# Refining a nanobody against a Myb/SANT-like domain

An alanine on a helix marks this site, its small side chain leaving the backbone within a binder's reach. It belongs to the target, a Myb/SANT-like domain-containing protein from the BOP clade of grasses. All structures and changes in binding described here were computed, and none was checked by experiment.

Target sequence: MAVDGGHGGGNHPLRWTSPMSGFMLRRFVELIAGGVKTEKGFKEVHLNQVAKNCSEHFGLSIIGTQVYNHLRKWRARWVKISKLWDISGSLWDDNNYVISLEEENYLGHIKDHPKDVEYLNVPLENYVQMLAIFGSGIATEGMQ

Starting nanobody: EVQLVESGGGLVQAGGSLRLSCVASGINARLLFMAWYRQPPGNERDWVATIILDLLYYADSVKGRFTVSRDNAKNTLYLQMNSLEPEDTATYYCWDHIRQIWGQGTLVTVSS

The two are predicted to dock like this:
């Protein structure tokens, strides 16, 4: 799985590995689980706390803006997944978190949308975390 | 339309146990991200416990005493409360994070 942990913004480019992304997302899930209100998105204090958690865990110097930018990439993946649920012929495997298409439909879709190979007929990475963070539709919208 | 209905509250002696239920009524409701909150008399609603699929989270004040669980076949969320203390007296509410809805609450009174 080639998960690019790139980020935009200010200082030093940070490469997000799959373990780093998973860890970051789980920290946001913990905040939401404990009752942090997210109607207006995560606040700077939350972004800085997650950055501190990531820095301590991985021995890196990760800052809040890098976390914010990376979280936005995972929001975009959630939006893509939501759209793919609606394509004709798709089936959802709730046990393995797979959006599946029969071979003929899959090949046809990928011919027109080659980047969708990472979302179809494969287990969706960090699905539970994305659902928890983005699934209500009101979290993380347009904030800090 | 999904509705959440809590039950199982009542009067219990300190040190006792009680199991709360939250039944989701509605067509094929999925209880993926659920929580329990409580509101002590005259106070704000406080977070108690959260379940996200198989992930469990608890407030420090209830760790080791309370257990949240879910029965998907019955669309029911449970809160098992053991070693109850008078400070646990509150109206307990079920919360569905995905749908952003609250239940009506069930009163738990723990007497000395």
């Amino acid at each position: 799985m080639a998960v690019d942990g790139g980020h935009g913004g200010g200082n030093h480019p940070l490469r997000w590995t799959s373990p780093m992304s998973g860890f970051m997302l789980r920290r946001f899930v913990e905040l939401i689980a404990g009752g942090v209100k997210t109607e207006k998105g995560f606040k700077e204090v939350h972004l800085n706390q997650v950055a501190k958690n990531c820095s301590e865990h991985f021995g890196l110097s990760i800052i809040g803006t890098q976390v914010y930018n990376h979280l936005r990439k995972w929001r975009a993946r959630w939006v893509k997944i939501s759209k793919l649920w609606d394509i004709s012929g798709s089936l959802w495997d709730d046990n393995n978190y797979v959006i599946s298409l029969e071979e003929e439909n899959y090949l046809g879709h990928i011919k027109d949308h080659p980047k969708d190979v990472e979302y179809l007929n494969v287990p969706l990475e960090n699905y539970v975390q994305m659902l928890a963070i983005f699934g209500s539709g009101i979290a993380t919208e347009g904030m800090q | 339309e999904v509705q959440l209905v809590e039950s199982g509250g009542g009067l219990v002696q300190a040190g006792g146990s009680l199991r709360l239920s939250c039944v989701a009524s509605g067509i094929n409701a999925r209880l993926l991200f659920m929580a329990w909150y409580r509101q002590p008399p005259g106070n704000e609603r406080d977070w108690v416990a959260t379940i996200i699929l198989d992930l469990l989270y608890y407030a420090d004040s209830v760790k080791g005493r309370f257990t949240v669980s879910r029965d998907n076949a019955k669309n029911t969320l449970y809160l098992q409360m053991n070693s109850l203390e008078p400070e646990d007296t509150a109206t307990y509410y079920c919360w569905d994070h995905i749908r952003q809805i609250w239940g009506q609450g069930t009163l738990v009174t723990v007497s000395s």

Residues are numbered sequentially along each chain, without an antibody numbering scheme. The alanine is the target's Ala33. In the starting model, the binder's Trp47 and Thr50 hydrogen-bonded to its backbone, and Tyr57 lay against it. The binder's three variable loops, CDR1 to CDR3, also covered a second helical stretch containing the target's Val128, Leu131 and Ala132. Each step modified the best design so far and was compared with it.

## Step 1: Arg30→Phe

Arg30→Phe was predicted to loosen the binder's hold on the target. In CDR1, arginine had formed a salt bridge with the target's Asp94, whereas phenylalanine found no lasting partner. Losing that charge pair probably explained the decline, and arginine stayed.

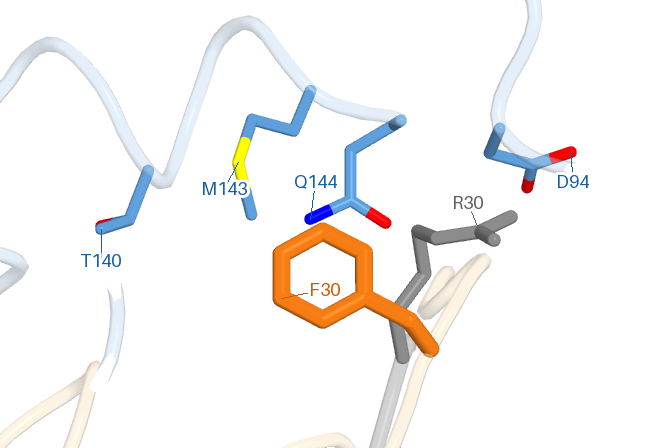
Arg30→Phe near the target's Asp94, Thr140, Met143 and Gln144, with the old side chain gray, the new one orange and target residues blue. The close-ups each come from a single predicted structure, whose polar contacts are dashed; some don't hold up in repeat predictions, and the text doesn't count them.

## Step 2: Ile52→Arg

Ile52→Arg likely made a much looser binder. The CDR2 isoleucine had rested on the target's Ala132, but the variant could not be placed reliably. A long, charged side chain presumably suited this nonpolar spot poorly, and it was discarded.

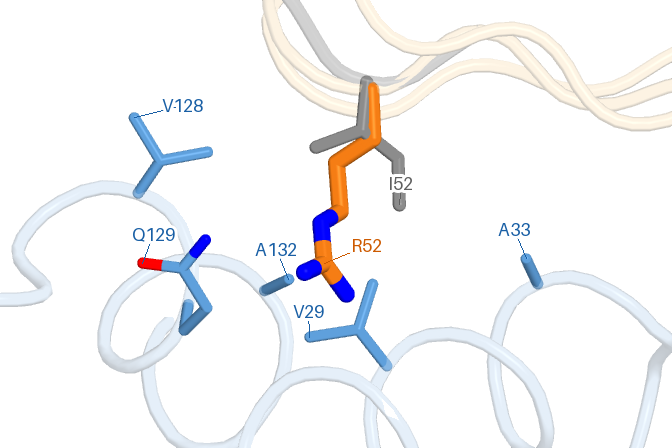
Ile52→Arg, laid onto the earlier design's pose, near the target's Val29, Ala33, Val128 and Ala132.

## Step 3: Phe33→Val

Phe33→Val improved predicted binding. The CDR1 phenylalanine had touched the target's Ile32 and Ala132; valine met Leu131 instead. The binder's His97 also gained a hydrogen bond to the backbone of the target's Ala132, suggesting that removing the ring let CDR3 settle more favorably. This became the best design so far.

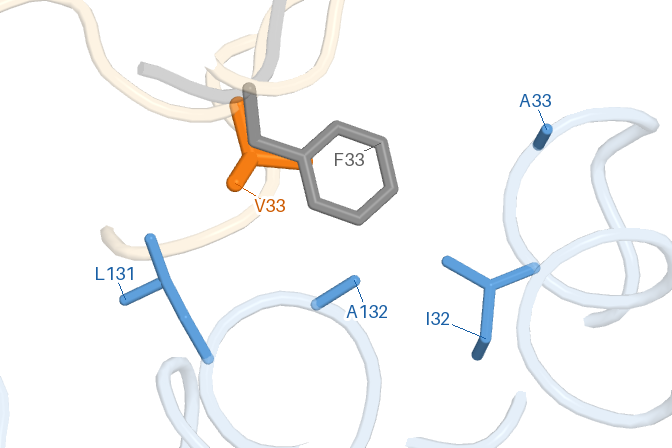
Phe33→Val beside the target's Ile32, Ala33, Leu131 and Ala132.

## Step 4: Gln100→Asn

With Gln100→Asn, the modelled binder appeared to bind far less tightly. Glutamine in CDR3 had reached the target's Ser136, while asparagine made no persistent contact. It carries the same amide on a chain one carbon shorter, so reach may have mattered. Glutamine remained.

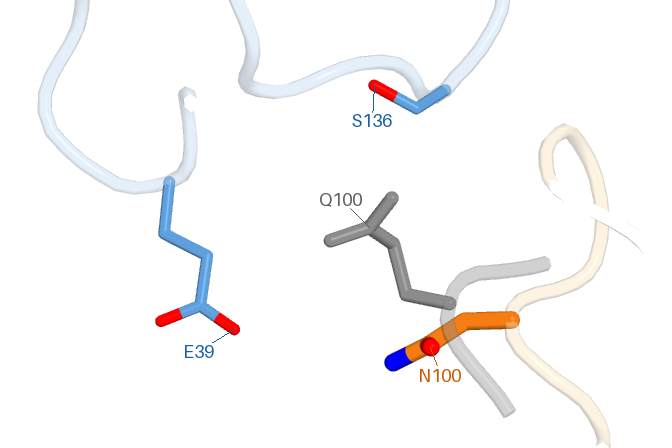
Gln100→Asn near the target's Glu39 and Ser136.

## Step 5: Thr50→Ser

The binder with Thr50→Ser was a much weaker predicted hit and was dropped. At this CDR2 position, serine preserved both the packing and the backbone hydrogen bond with the target's Ala33, and the binder's Val33 gained contact with the target's Ala132. The contacts did not explain the loss, though threonine's methyl group may help fill space or orient its hydroxyl.

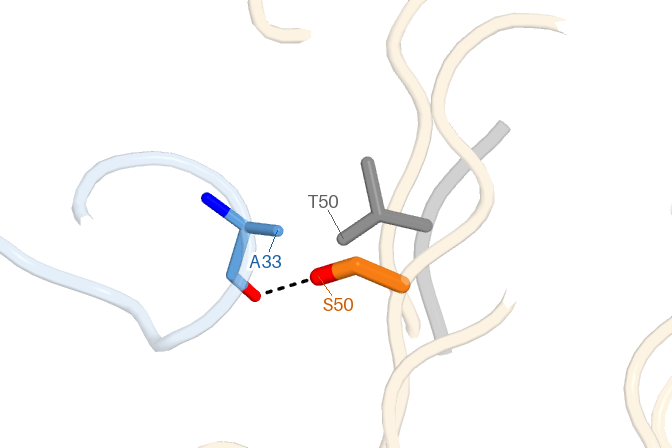
Thr50→Ser next to the target's Ala33.

## Step 6: Thr50→Tyr

Under Thr50→Tyr, the computed interface became weaker. Tyrosine still touched the target's Ala33 but gave up the hydrogen bond. The binder's Trp47 switched its own backbone bond from the target's Ala33 to Gly34, and His97 lost the target's Ile32. The ring probably crowded its neighbors, and threonine was retained.

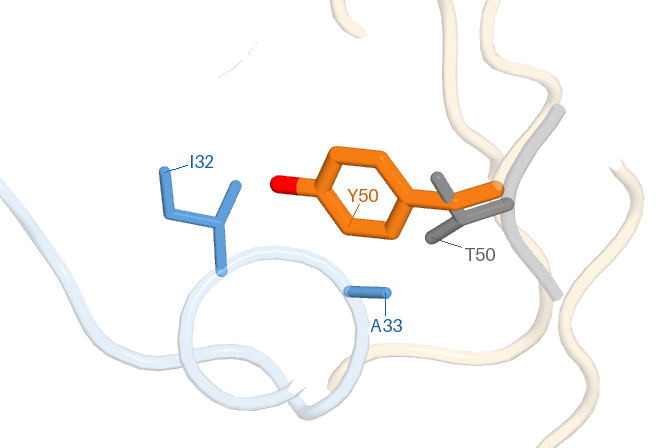
Thr50→Tyr beside the target's Ile32 and Ala33.

## Step 7: Asn28→Gly and Ile98→Arg

With Asn28→Gly and Ile98→Arg adopted together, the target was expected to be held far more weakly. Asparagine in CDR1 had only grazed the target's Gln144, whereas isoleucine in CDR3 had covered Leu131 and Gly135. No dependable binding arrangement emerged. Charge on that nonpolar patch was a plausible cause, but the effects could not be separated. Neither substitution was kept.

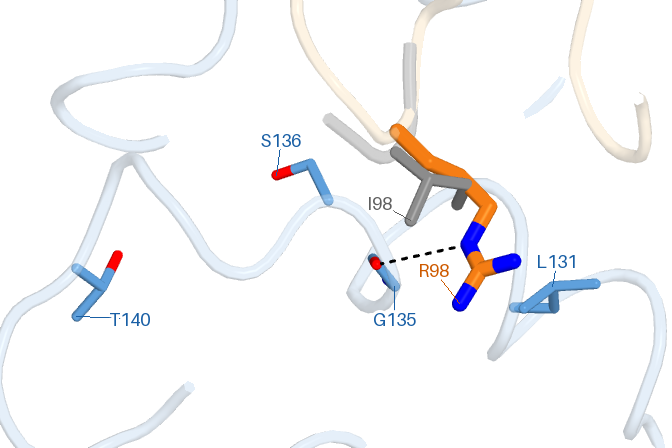
Ile98→Arg near the target's Leu131, Gly135, Ser136 and Thr140.

## Step 8: Ile52→Arg

Ile52→Arg, now tried alongside the binder's Val33, likely gave a far looser binder again. The isoleucine's contact with the target's Ala132 gave way to an uncertain placement. The smaller residue in CDR1 had apparently not made arginine any more acceptable, so isoleucine stayed.

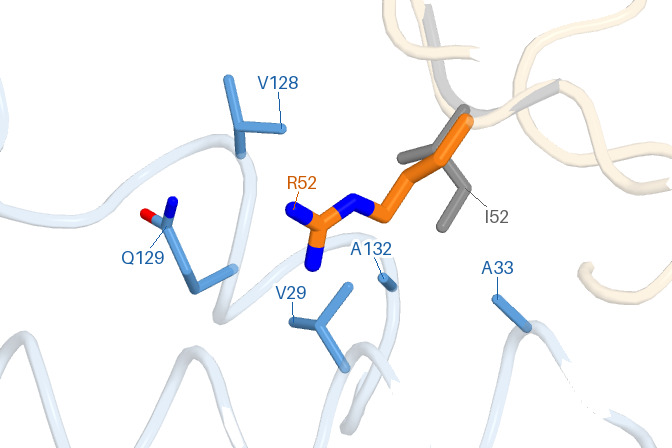
Ile52→Arg, overlaid on the earlier design's pose, among the target's Val29, Ala33, Val128, Gln129 and Ala132.

## Step 9: Val33→Tyr

Val33→Tyr sharply weakened predicted binding and was rejected. Valine had leaned on the target's Leu131, but with tyrosine the complex could not be modelled convincingly. Together with step 3, this suggested that the position preferred a compact side chain, and that a hydroxyl made an aromatic ring still harder to accommodate.

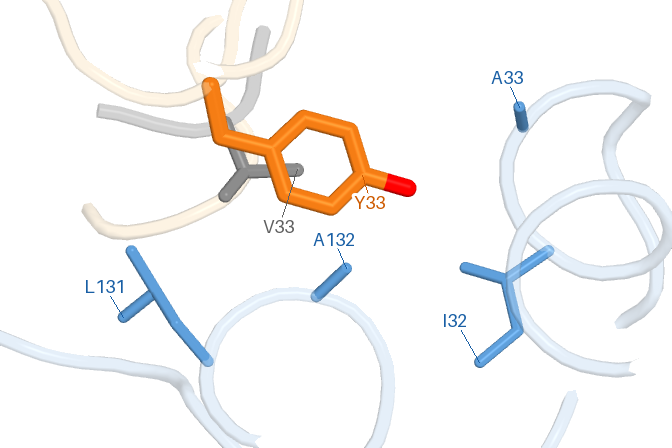
Val33→Tyr beside the target's Ile32, Ala33, Leu131 and Ala132.

## Step 10: Asp54→Asn

With Asp54→Asn, the binder appeared to bind more tightly in the model. Neither residue at this CDR2 position touched the target consistently, so direct contacts offered no explanation. Removing a negative charge may have altered the loop's shape or its electrostatics. The substitution joined Val33 in the best design so far.

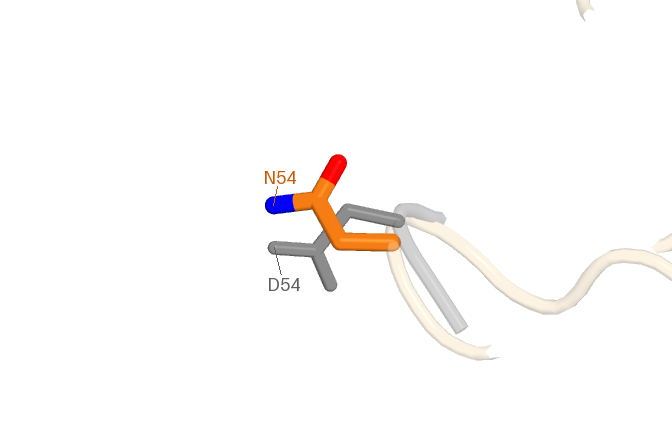
Asp54→Asn, with no target residue close enough to be drawn.

## Step 11: Leu53→Ile and Ile98→Tyr

The binder with Leu53→Ile and Ile98→Tyr was predicted to be a far weaker hit. In CDR2, isoleucine kept leucine's contacts with the target's Val128 and Leu131. Tyrosine kept the target's Leu131 and Gly135, adding Ser136 and a hydrogen bond to the Leu131 backbone.

However, the binder shifted: its His97 lost the hydrogen bond to the target's Ala132, and its Gln100 left the target's Ser136. These losses may have outweighed the gains, though neither substitution could be blamed individually. Both were dropped.

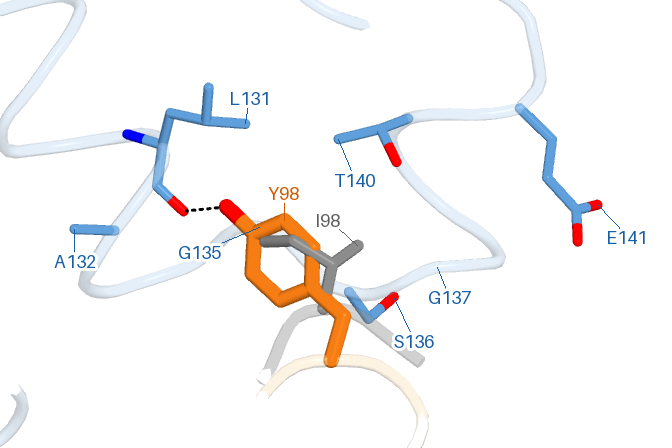
Ile98→Tyr near the target's Leu131, Ala132, Gly135 and Ser136.

## Step 12: Leu53→Phe and Ile98→Arg

Under Leu53→Phe and Ile98→Arg, the modelled interface weakened. Phenylalanine added the target's Tyr97 to Val128 and Leu131, and the binder's Val33 gained the target's Ala132. Arginine still met the target's Leu131 but lost Gly135. Unlike in step 7, the complex held together with arginine here, although perhaps with a poorer fit than isoleucine gave. The pair was set aside.

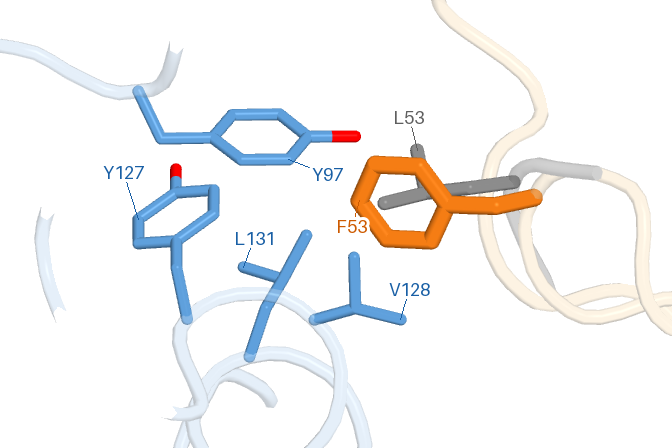
Leu53→Phe among the target's Tyr97, Tyr127, Val128 and Leu131.

## Step 13: Ile52→Tyr and Ile98→Asp

Should Ile52→Tyr and Ile98→Asp be combined, the prediction was that the target would be held much more weakly. The isoleucines had covered the target's Ala132 and its Leu131 and Gly135, respectively, and without them no trustworthy complex was found. Bulk at the first position, charge at the second, or both could have been responsible. The isoleucines remained.

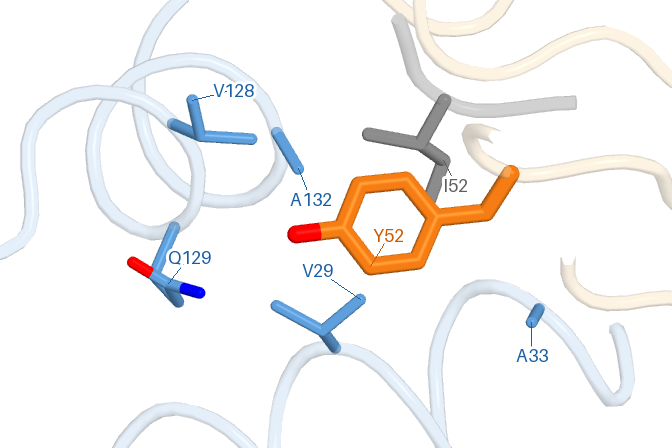
Ile52→Tyr near the target's Val29, Ala33, Val128 and Ala132.

## Step 14: Asn28→Gly and Leu32→Asp

Asn28→Gly and Leu32→Asp likely made a tighter binder. Both lie in CDR1. Position 28 had no stable target contact before or after, and aspartate touched the target's Leu131 just as leucine had. An acid is an unusual partner for leucine, and the contacts did not account for the gain. The pair entered the best design so far, with the credit unassigned.

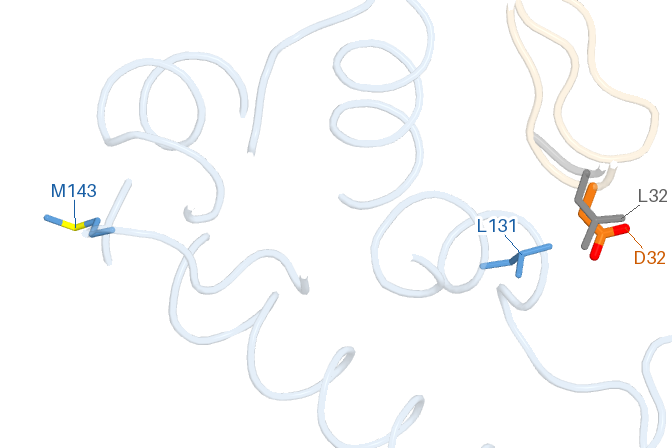
Leu32→Asp near the target's Leu131 and Met143.

## Step 15: Leu53→Val

Leu53→Val had little effect on predicted binding. Leucine by now reached the target's Tyr97, Tyr127, Val128 and Leu131, while the shorter valine kept only Val128. The outer contacts therefore seemed to contribute little. With no clear gain, leucine stayed.

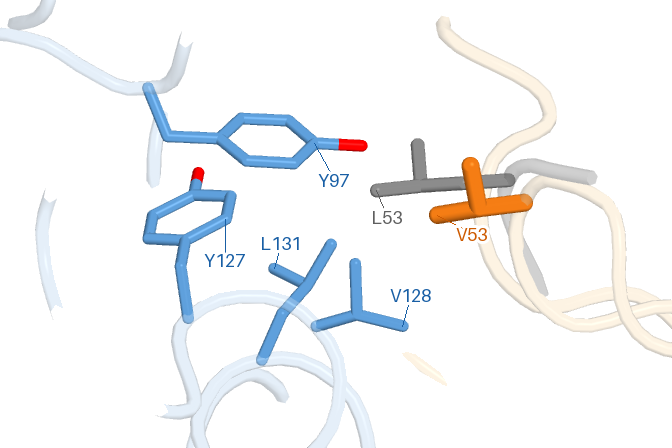
Leu53→Val among the target's Tyr97, Tyr127, Val128 and Leu131.

## Step 16: Gln100→Leu

With Gln100→Leu, the binder appeared in the prediction to bind less tightly. Glutamine had touched the target's Ser136 and Ile138; leucine kept Ser136 but traded Ile138 for Glu39. A nonpolar group beside an acid may have been unfavorable. Taken with step 4, this suggested that both length and polarity mattered, and glutamine was kept.

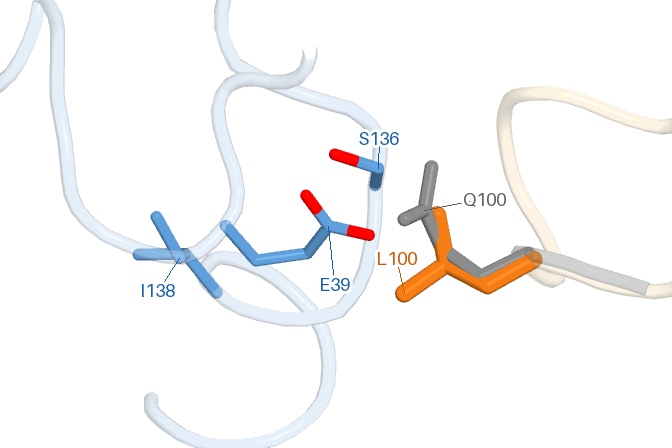
Gln100→Leu near the target's Glu39, Ser136 and Ile138.

## Step 17: Ile52→Arg and Tyr57→Phe

The binder with Ile52→Arg and Tyr57→Phe was a much weaker computed hit and was abandoned. These CDR2 positions had contacted the target's Ala132 and Ala33, respectively, but the variant's placement was unreliable. Arginine alone had already caused this twice, so little could be learned about removing the tyrosine's hydroxyl.

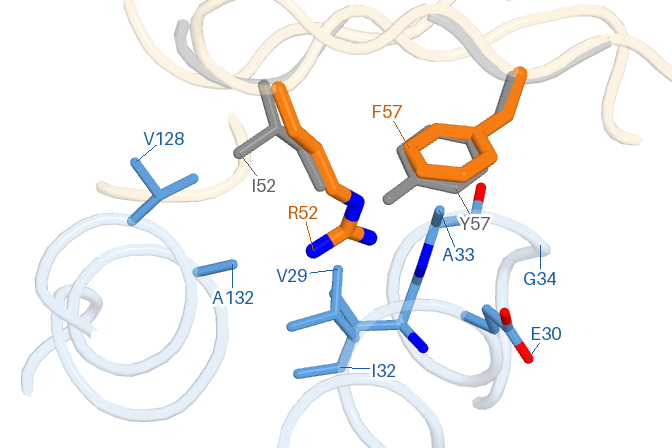
Ile52→Arg and Tyr57→Phe, laid onto the earlier design's pose, near the target's Val29, Glu30, Ala33 and Ala132.

## Step 18: Tyr57→Gly

Under Tyr57→Gly, the predicted interface became far weaker. Tyrosine had lain against the target's Ala33, which glycine scarcely brushed. The binder's Leu53 lost the target's Tyr97 and Tyr127, its Val33 moved from the target's Leu131 to Ala132, and its Trp47 gained the target's Gly35. The ring probably both covered the alanine and steadied the binder's position, and it was retained.

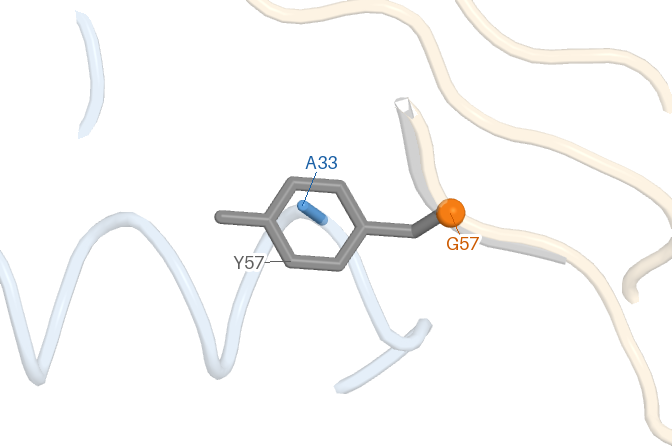
Tyr57→Gly beside the target's Ala33, with the old binder laid onto the new pose.

## The resulting design

The best design overall came from step 14 and carried Asn28→Gly, Leu32→Asp, Phe33→Val and Asp54→Asn. It was predicted to bind far better than the starting nanobody, with a confidently modelled interface.

Final sequence: EVQLVESGGGLVQAGGSLRLSCVASGIGARLDVMAWYRQPPGNERDWVATIILNLLYYADSVKGRFTVSRDNAKNTLYLQMNSLEPEDTATYYCWDHIRQIWGQGTLVTVSS

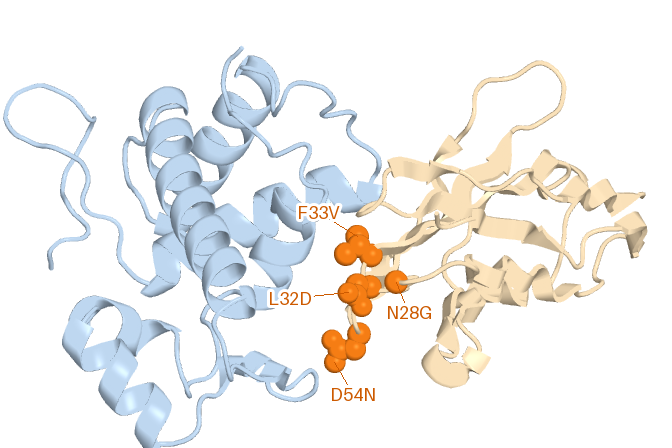
The whole final complex, with the target pale blue, the binder pale orange and the side chains that differ from the start shown as orange spheres.

## What this target wants from a binder

The predictions favor enclosing the target's Ala33 with the binder's Trp47, Thr50 and Tyr57, which provide backbone hydrogen bonds and aromatic cover. On the neighboring helical surface, they favor compact, branched, nonpolar side chains: the binder's Val33 against Leu131, Ile52 against Ala132, and Ile98 across Leu131 and Gly135. The binder's His97 links the two regions, touching the target's Ile32 and hydrogen-bonding to the Ala132 backbone, although neither it nor Trp47 was varied. Binder position 53 accepts either leucine or valine against the target's Val128.

At the edges, the models prefer the binder's Arg30 opposite the target's Asp94, and the long, polar Gln100 toward the target's Ser136 and Ile138. They also favor Asn54 and the pairing of Gly28 with Asp32 in the binder, for reasons the contacts leave open.

They argue against aromatic rings at binder position 33, arginine at 52, serine or tyrosine at 50, glycine at 57, and asparagine or leucine at 100. Charged or bulky replacements at 98 also look risky, though they were tried only in combination.